Researcher: The target is a bacterial acyl-CoA thioesterase.

Target sequence: MKGHARHLSAPAPQRPPAREGATRLRVRYCECDPMNVAHHGACVAWLEIARTEMLRECGVSYAQLEAAGVFLVVAKLEARYRRPILYDDMVEVRVRVSGGGRAKLVHAYEVVVVERHGNAVDDGVPAITATTTLACVDAQGRVHALPEWLAGEV

Starting minibinder: STYTFTIPPTIAPGERVTVTRTLRDADGNELTFTLVFRLAPSGNLVEVRARLRDADGNPRRFFLTELSIELDEDGVFDVDLTFREAN

Backbone model:
């Protein structure tokens, strides 16, 4: 039996990393309070989906980064809630890289309701605006430089 | 109103953290605010839930206008939030 798990080298993208992306998702009952309003923390998962799928467009998944010992941890999340989001709404989560540095990556988000009660309703005003700051760490939680191709630039 | 919660500096990956605070509404009635959050082993924030209950344990509706969660260098979470009761 091998006594050593194989660590992958840090992955390289097949294309330049996208600096913006959008993901649509249907608001589920499990994300809502008894009044069918999405609970405030529901957006945390939606933001994660959006930034994860944006990264995947370059050919590298977050899972591949982790397998190579590169972890991006949420060091900060800020959200402003402007409008309620309801059960069965279609939301579009828009994400862009908005900053960063050698060991940090900052994303800005807009969560927009684009369909409600079967009707298109996007007036361009987000229901939620948010940012996340991700810190790059190794498997021991020590600060680690981002792969060069991923480092944020402002 | 803005409320700040201090979280113990060490959280095991995948562990759910529950923070509870006693608050007063504008009329002086006691309320209990509960925040639950969890980090995935990857360090991503994968769950945040907030609830507000009165002294009898009945849910009270509320609307957050702002939420800020920050993990400092020592592994301590700072949580700031602003909310009002919903109509």
């Amino acid at each position: 039996m091998k006594g050593h798990a194989r660590h992958l080298s840090a992955p390289a993208p097949q294309r330049p990393p996208a600096r913006e992306g959008a993901t649509r998702l249907r608001v589920r009952y499990c994300e809502c309070d008894p009044m069918n309003v999405a609970h405030h923390g529901a957006c945390v998962a939606w933001l994660e989906i959006a930034r994860t799928e944006m990264l995947r467009e370059c050919g590298v998944s977050y899972a591949q980064l982790e397998a190579a010992g590169v972890f991006l941890v949420v060091a900060k999340l800020e959200a402003r809630y402007r409008r309620p989001i309801l059960y069965d709404d279609m939301v579009e989560v828009r994400v862009r890289v908005s900053g960063g540095g050698r060991a940090k990556l900052v994303h800005a988000y807009e969560v927009v309701v684009v369909e409600r009660h079967g009707n298109a309703v996007d007036d361009g005003v987000p229901a939620i605006t948010a940012t996340t700051t991700l810190a790059c760490v190794d498997a021991q939680g020590r600060v680690h430089a981002l792969p060069e191709w991923l480092a944020g630039e402002v | 109103s803005t409320y700040t919660f201090t979280i113990p500096p060490t959280i095991a990956p995948g562990e759910r953290v529950t923070v509870t605070r006693t608050l007063r509404d504008a009329d002086g009635n006691e309320l209990t605010f509960t925040l639950v959050f969890r980090l995935a082993p990857s360090g991503n924030l994968v769950e945040v839930r907030a609830r507000l209950r009165d002294a009898d344990g009945n849910p009270r509706r509320f609307f957050l206008t702002e939420l800020s969660i920050e993990l400092d260098e020592d592994g301590v979470f700072d949580v700031d939030l602003t909310f009002r009761e919903a109509n």

Modeller: All structures and binding effects here come from model predictions, so experiments might show something different.

Researcher: The first candidate has L67H in the binder's fifth strand. What happens?

Modeller: Predicted binding is greatly reduced relative to the parent, our best design so far. L67 forms a backbone hydrogen bond with target A79, but with histidine the binder cannot be placed reliably. Histidine has the same backbone groups, so its polar ring may be what suits the site poorly.

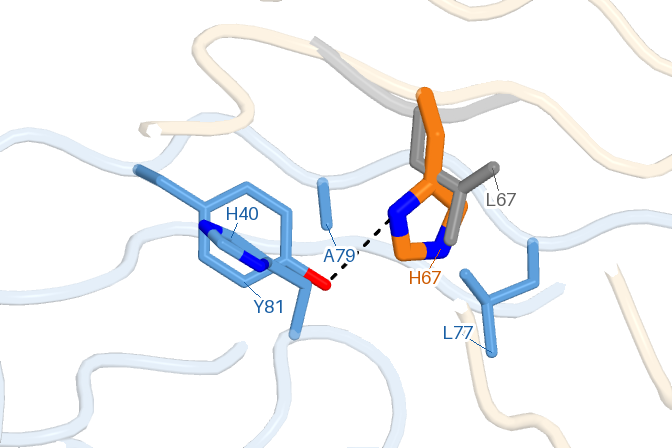
L67H with target H40, L77, A79 and Y81, showing the old side chain in gray, the new in orange and target residues in blue. Each close-up shows one of several predicted models, with close polar atoms joined by dashes; the discussion ignores those that don't recur across predictions.

Researcher: What about L64K, in the same strand?

Modeller: The calculation disfavors it. L64 rests against target H40 and Y81, and its backbone hydrogen bonds to H40. Lysine only grazes target Y81 and R82, although binder T65 gains a hydrogen bond to H40. A charged side chain probably covers those rings less well than leucine.

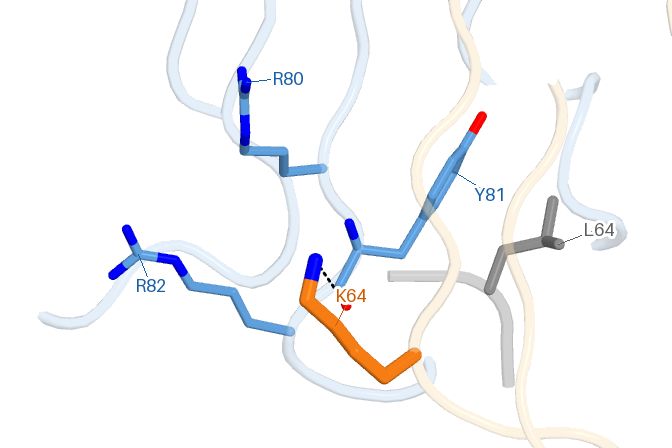
L64K near target R80, Y81 and R82, with the old binder laid onto the new pose.

Researcher: How does the loop replacement N44P fare?

Modeller: It is predicted to destabilize the complex markedly. N44 lightly brushes target E48, L72 and V74, whereas proline packs against V74. However, the binder shifts: its S42 gains a hydrogen bond to target E48, its V48 leaves target G41, and its R49 loses both packing and hydrogen bonding with target H39. Proline's constrained backbone may reshape the loop.

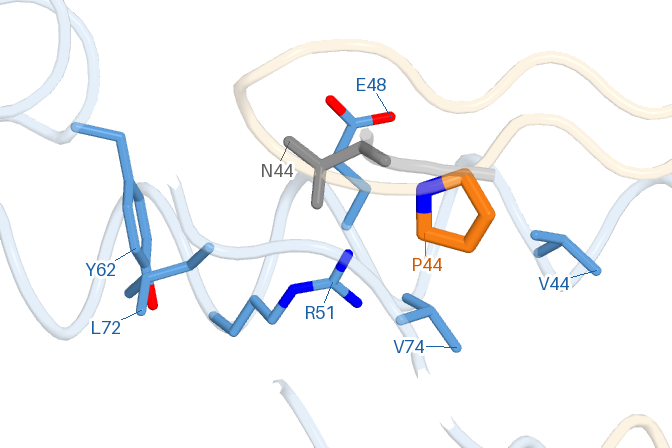
N44P among target V44, E48, R51, Y62, L72 and V74.

Researcher: And V46W, in the fourth strand?

Modeller: Predicted binding is reduced. Valine has no lasting contact with the target, while tryptophan reaches target V74 and L77. Those added contacts do not explain the decline, though the bulky ring may be difficult to accommodate.

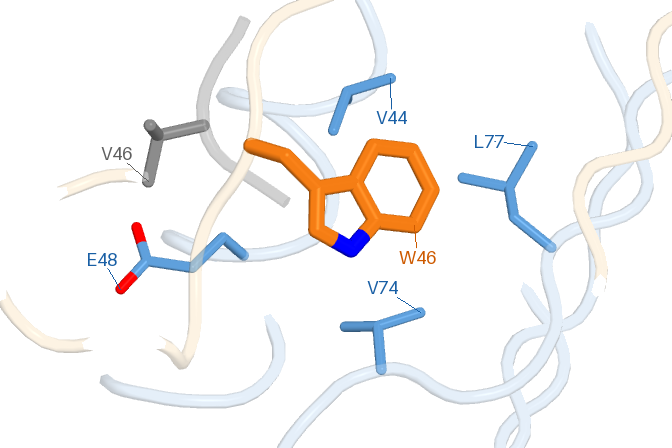
V46W beside target V44, E48, V74 and L77.

Researcher: What does L67W do?

Modeller: This candidate is disfavored. Tryptophan keeps the backbone bond to target A79, packs against target V44, L77, A79 and Y81, and hydrogen bonds to Y81. Binder S68 also gains contact with target E78. The ring may be too large for a comfortable fit; a richer set of contacts does not guarantee better predicted binding.

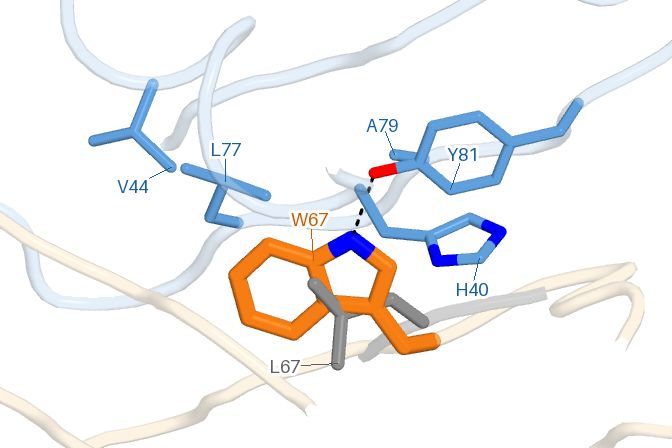
L67W with target H40, V44, L77, A79 and Y81.

Researcher: Suppose F62D and L64K come together.

Modeller: The pair is predicted to destabilize the complex severely, and no dependable binding arrangement emerges. In the parent, F62 and L64 both lie against target H40, with L64 also covering target Y81. Charging both positions plausibly removes a nonpolar patch. The loss exceeds that of L64K alone, but F62D has no separate test.

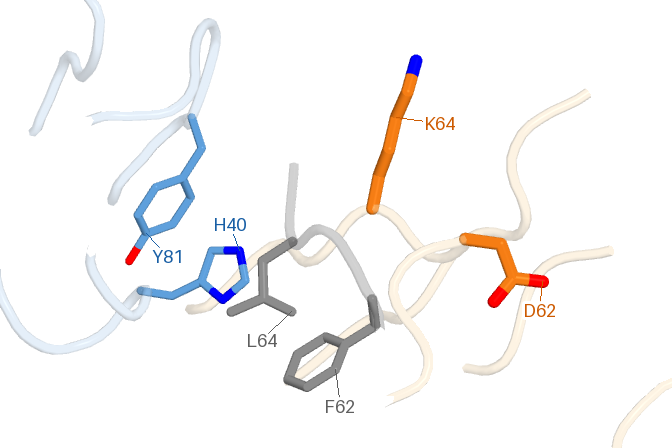
F62D and L64K near target H40 and Y81, with the variant laid onto the earlier design's pose.

Researcher: What about S42I with N44F?

Modeller: Together they reduce predicted binding. Binder position 42 goes from skimming target F71 and V73 to packing against target E66, and the new phenylalanine settles on target V74. As with N44P, binder V48 loses target G41 and binder R49 loses target H39. Local packing may come at the expense of contacts elsewhere, though neither replacement can be singled out.

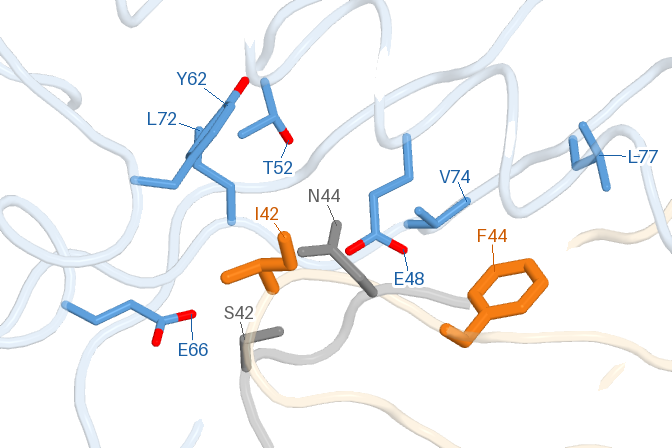
S42I and N44F with target E48, T52, Y62, E66, L72, V74 and L77.

Researcher: How does L67V compare with the parent?

Modeller: It is predicted to destabilize the complex. Valine retains the backbone bond to target A79 and adds contact with target Y81, so no lost contact accounts for this. Alongside histidine and tryptophan, it suggests that the site prefers a nonpolar side chain of about leucine's size.

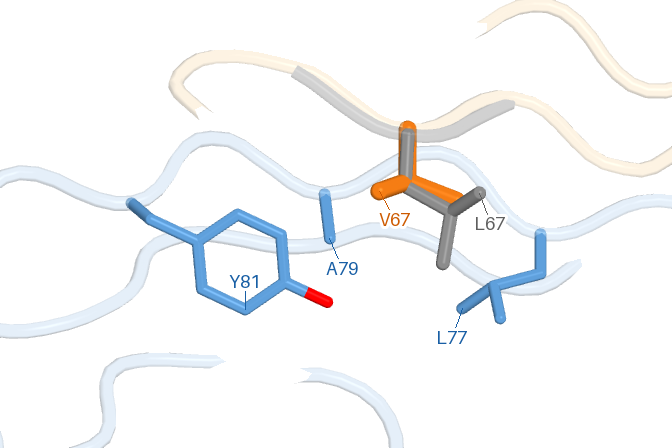
L67V beside target L77, A79 and Y81.

Researcher: Back in the loop, what comes of N44W?

Modeller: The calculation strongly disfavors it. Despite its size, tryptophan only grazes target V44 and V74. Binder L67 gains contact with target Y81, but binder R49 again loses its hydrogen bond and packing with target H39. Bulk here may disturb how the neighboring strand sits.

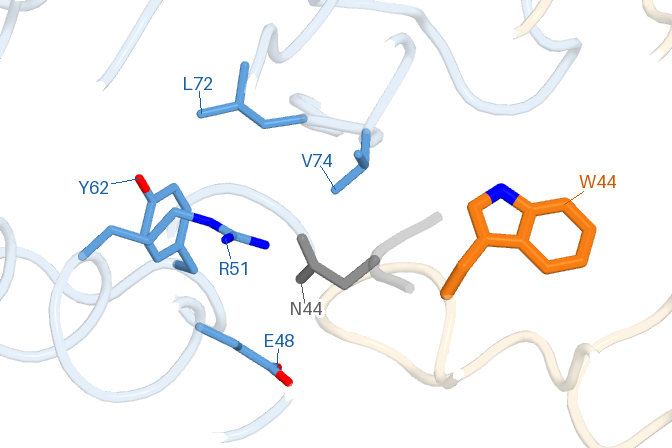
N44W among target E48, R51, Y62, L72 and V74.

Researcher: And the candidate combining S42R and E66S?

Modeller: Predicted binding is essentially unchanged, so the starting design remains the parent. Arginine packs against target F71, which the original serine only brushes. Binder S66 still touches target R80 but lacks the glutamate's salt bridge. Either that bridge matters little or the replacements offset each other.

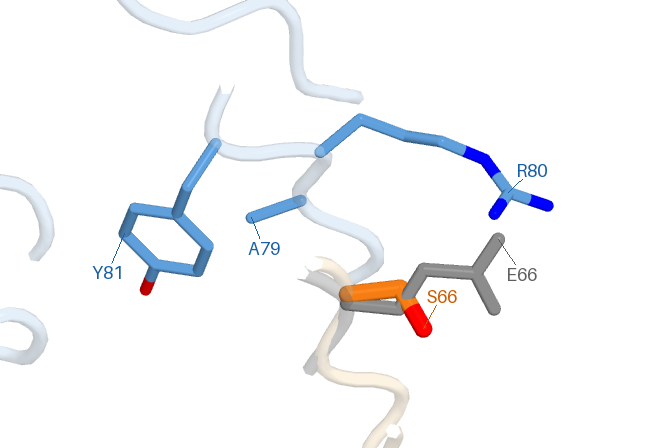
E66S with target A79, R80 and Y81.

Researcher: What is the effect of L45R plus E70L?

Modeller: This combination reduces predicted binding. Binder position 45 trades target V44 for target E48, while position 70 stays against target K76. Binder V46 gains target V74, and the backbone of binder N44 hydrogen bonds to target R51. Losing nonpolar packing at 45, or a negative charge near the lysine, could outweigh those gains.

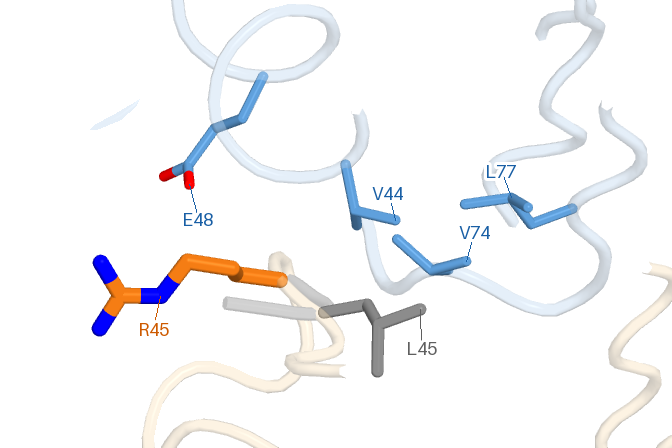
L45R beside target V44, E48, V74 and L77.

Researcher: How about N44D with E66D?

Modeller: Predicted binding is improved, and this candidate becomes the parent. Where asparagine makes only glancing contact, D44 packs against target V73 and hydrogen bonds to the backbone of target V74. Binder D66 preserves the salt bridge to target R80. The gain comes although D44 approaches the like charge of target E48 and binder V48 loses target G41. A small carboxylate anchoring the loop is a plausible reason, but the replacements are not tested separately.

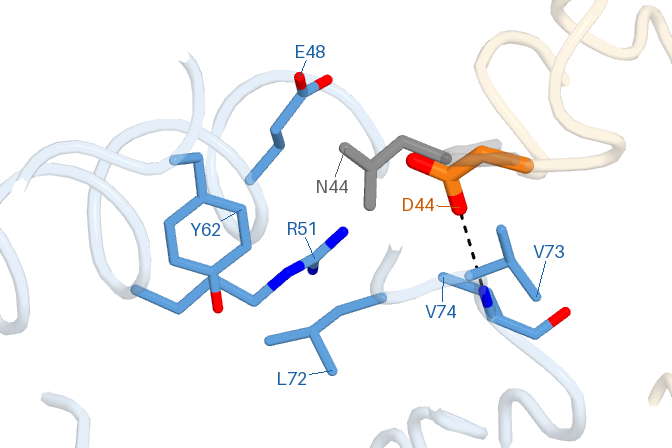
N44D among target E48, R51, Y62, L72, V73 and V74.

Researcher: What does P9I, in the first strand, do to that parent?

Modeller: It is predicted to stabilize the complex, so it joins N44D and E66D in the parent. Neither proline nor isoleucine makes steady contact with the target. Elsewhere, binder R61 regains packing against target M35, and binder L67 gains target L77. The effect appears indirect, perhaps because isoleucine suits a strand better than proline does.

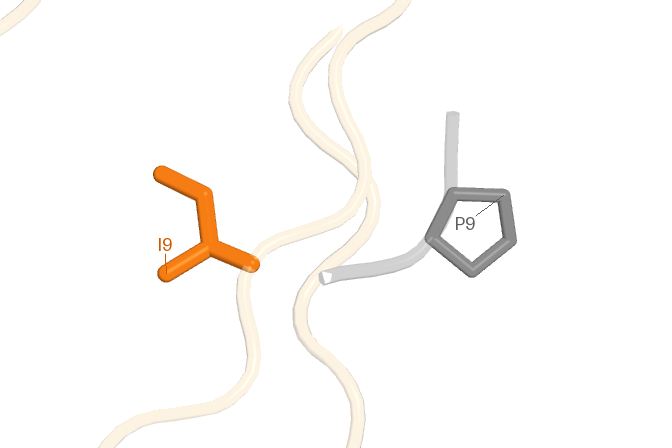
P9I with the old binder laid onto the new pose and no target residue close enough to draw.

Researcher: And F77H, in the binder's sixth strand?

Modeller: Predicted binding is sharply reduced. Phenylalanine only just reaches target V74, histidine makes no persistent target contact, and binder L67 loses its packing against target L77. So large an effect from a marginal contact suggests that the phenylalanine may support the binder's own fold.

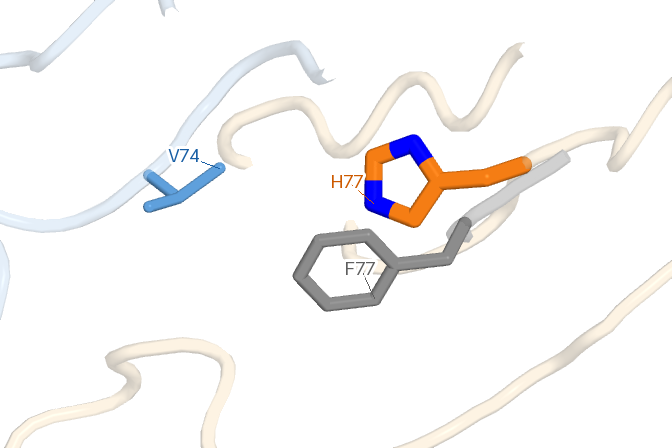
F77H near target V74.

Researcher: What happens with L67I and L71R together?

Modeller: They leave predicted binding about the same, and neither is kept. Isoleucine holds the backbone bond to target A79 while its packing moves from target L77 to A79 and Y81. Arginine at 71 preserves both the backbone bond and the packing with target A75. The strand pairing survives, and isoleucine matches leucine in size, which may explain the tolerance.

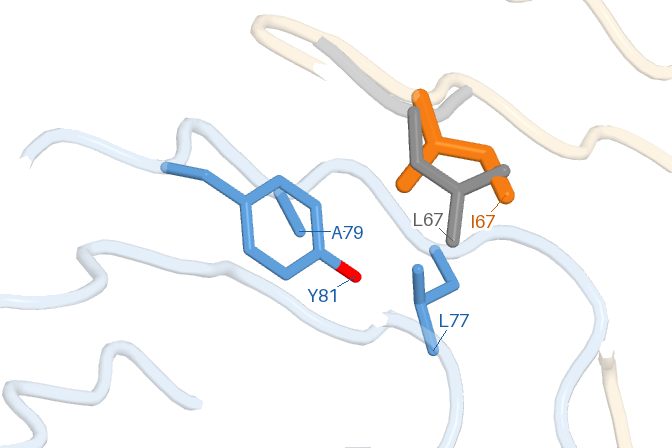
L67I with target L77, A79 and Y81.

Researcher: And if L67I is paired with L39Q, in the third strand?

Modeller: That candidate is heavily disfavored. Position 39 has no steady target contact before or after. I67 again keeps its backbone bond and trades target L77 for A79 and Y81, now also touching target H40. Binder D44 loses packing against target V73, as does binder R49 against target H39. Since L67I is tolerated alongside L71R, suspicion falls on the polar glutamine disturbing the binder's internal packing, though it is never tried alone.

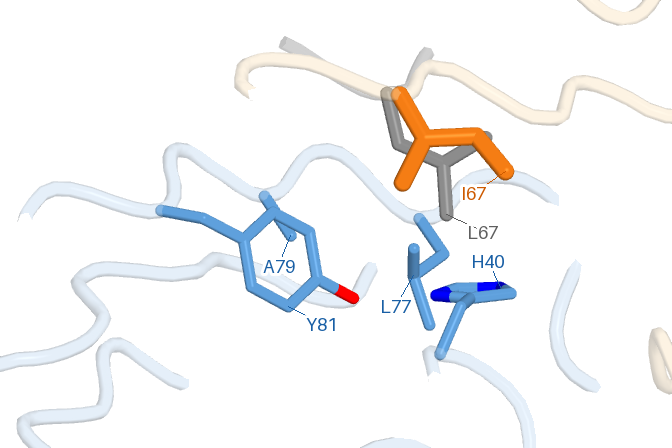
L67I beside target H40, L77, A79 and Y81.

Researcher: How does E47M with S68R turn out?

Modeller: A large destabilization of the complex is predicted. Methionine reaches target H40, where glutamate has no stable contact. Arginine lies against target K76 and E78, where serine only skims L77 and E78. Meanwhile, binder D44 exchanges its packing against target V73 and its hydrogen bond to the V74 backbone for simple packing against V74, and binder L45 loses that valine. The loop's loosened hold may be the cost, but it cannot be assigned to either replacement.

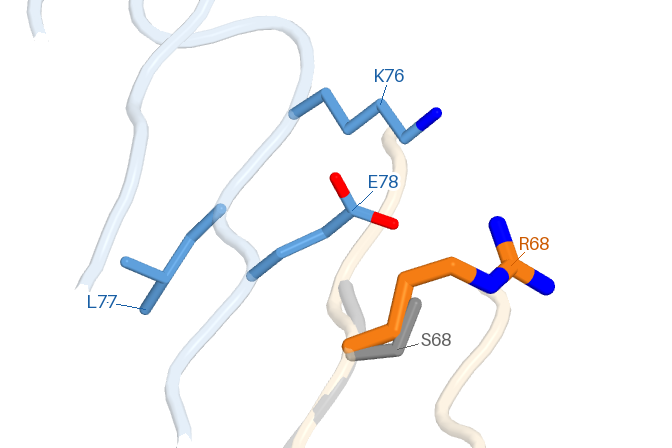
S68R with target K76, L77 and E78.

Researcher: What about D44I?

Modeller: It greatly reduces predicted binding. In the parent, D44 forms a salt bridge with target R51, packs against V73 and hydrogen bonds to the V74 backbone. Isoleucine merely brushes target E66, L72 and V73, and binder L45 loses target V74. This single replacement suggests that aspartate's polar interactions are worth more than any relief from repulsion by target E48.

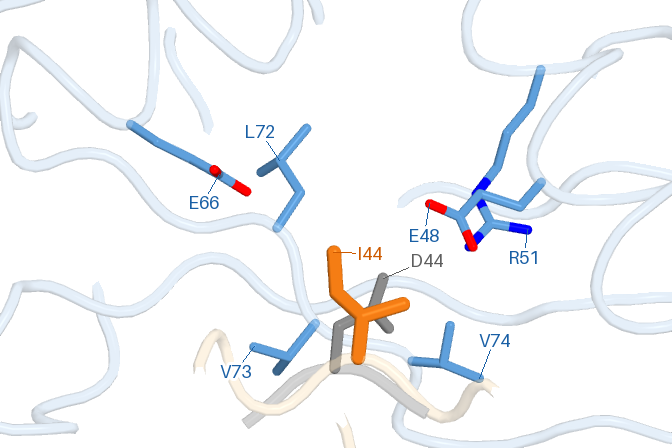
D44I among target E48, R51, E66, L72, V73 and V74.

Researcher: Which design comes out best overall?

Modeller: The one carrying P9I, N44D and E66D. Its predicted binding is greatly improved over the start, and its interface is modelled with confidence.

Final sequence: STYTFTIPITIAPGERVTVTRTLRDADGNELTFTLVFRLAPSGDLVEVRARLRDADGNPRRFFLTDLSIELDEDGVFDVDLTFREAN

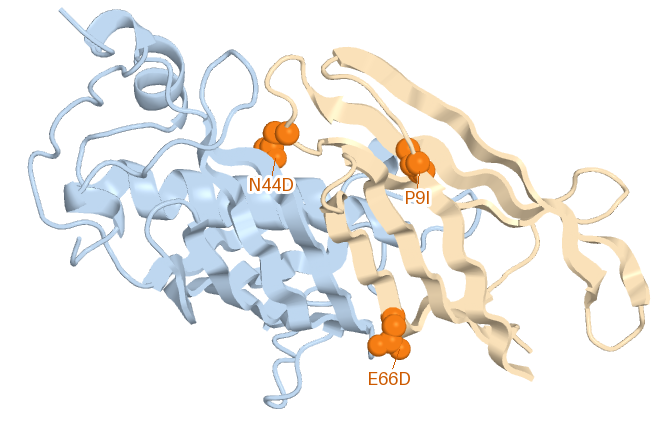
The whole final complex, with the target pale blue, the binder pale orange and the side chains that differ from the start as orange spheres.

Researcher: So what does this target want from a binder?

Modeller: The predictions favor a strand paired with the target's own, with binder T65, L67, I69 and L71 making backbone bonds to target Y81, A79, L77 and A75, respectively. At binder position 67 they favor leucine, with isoleucine tolerated in one combination, over histidine, tryptophan or valine. They also favor nonpolar side chains at 62 and 64, covering target H40 and Y81. An acidic residue at 66 pairs with target R80, though that bridge is not shown to be essential.

In the binder's loop, the favored arrangement has aspartate at 44, meeting target R51 and the V74 backbone, and leucine at 45 against target V74. Behind the interface, the calculation prefers isoleucine at 9, phenylalanine at 77 and probably leucine at 39.

The predictions argue against proline or bulky nonpolar residues at 44, charges in the patch formed by 62 and 64, and tryptophan at 46. Larger side chains that add contacts deserve particular caution when the binder loses its hold on target H39 or the V74 backbone in exchange.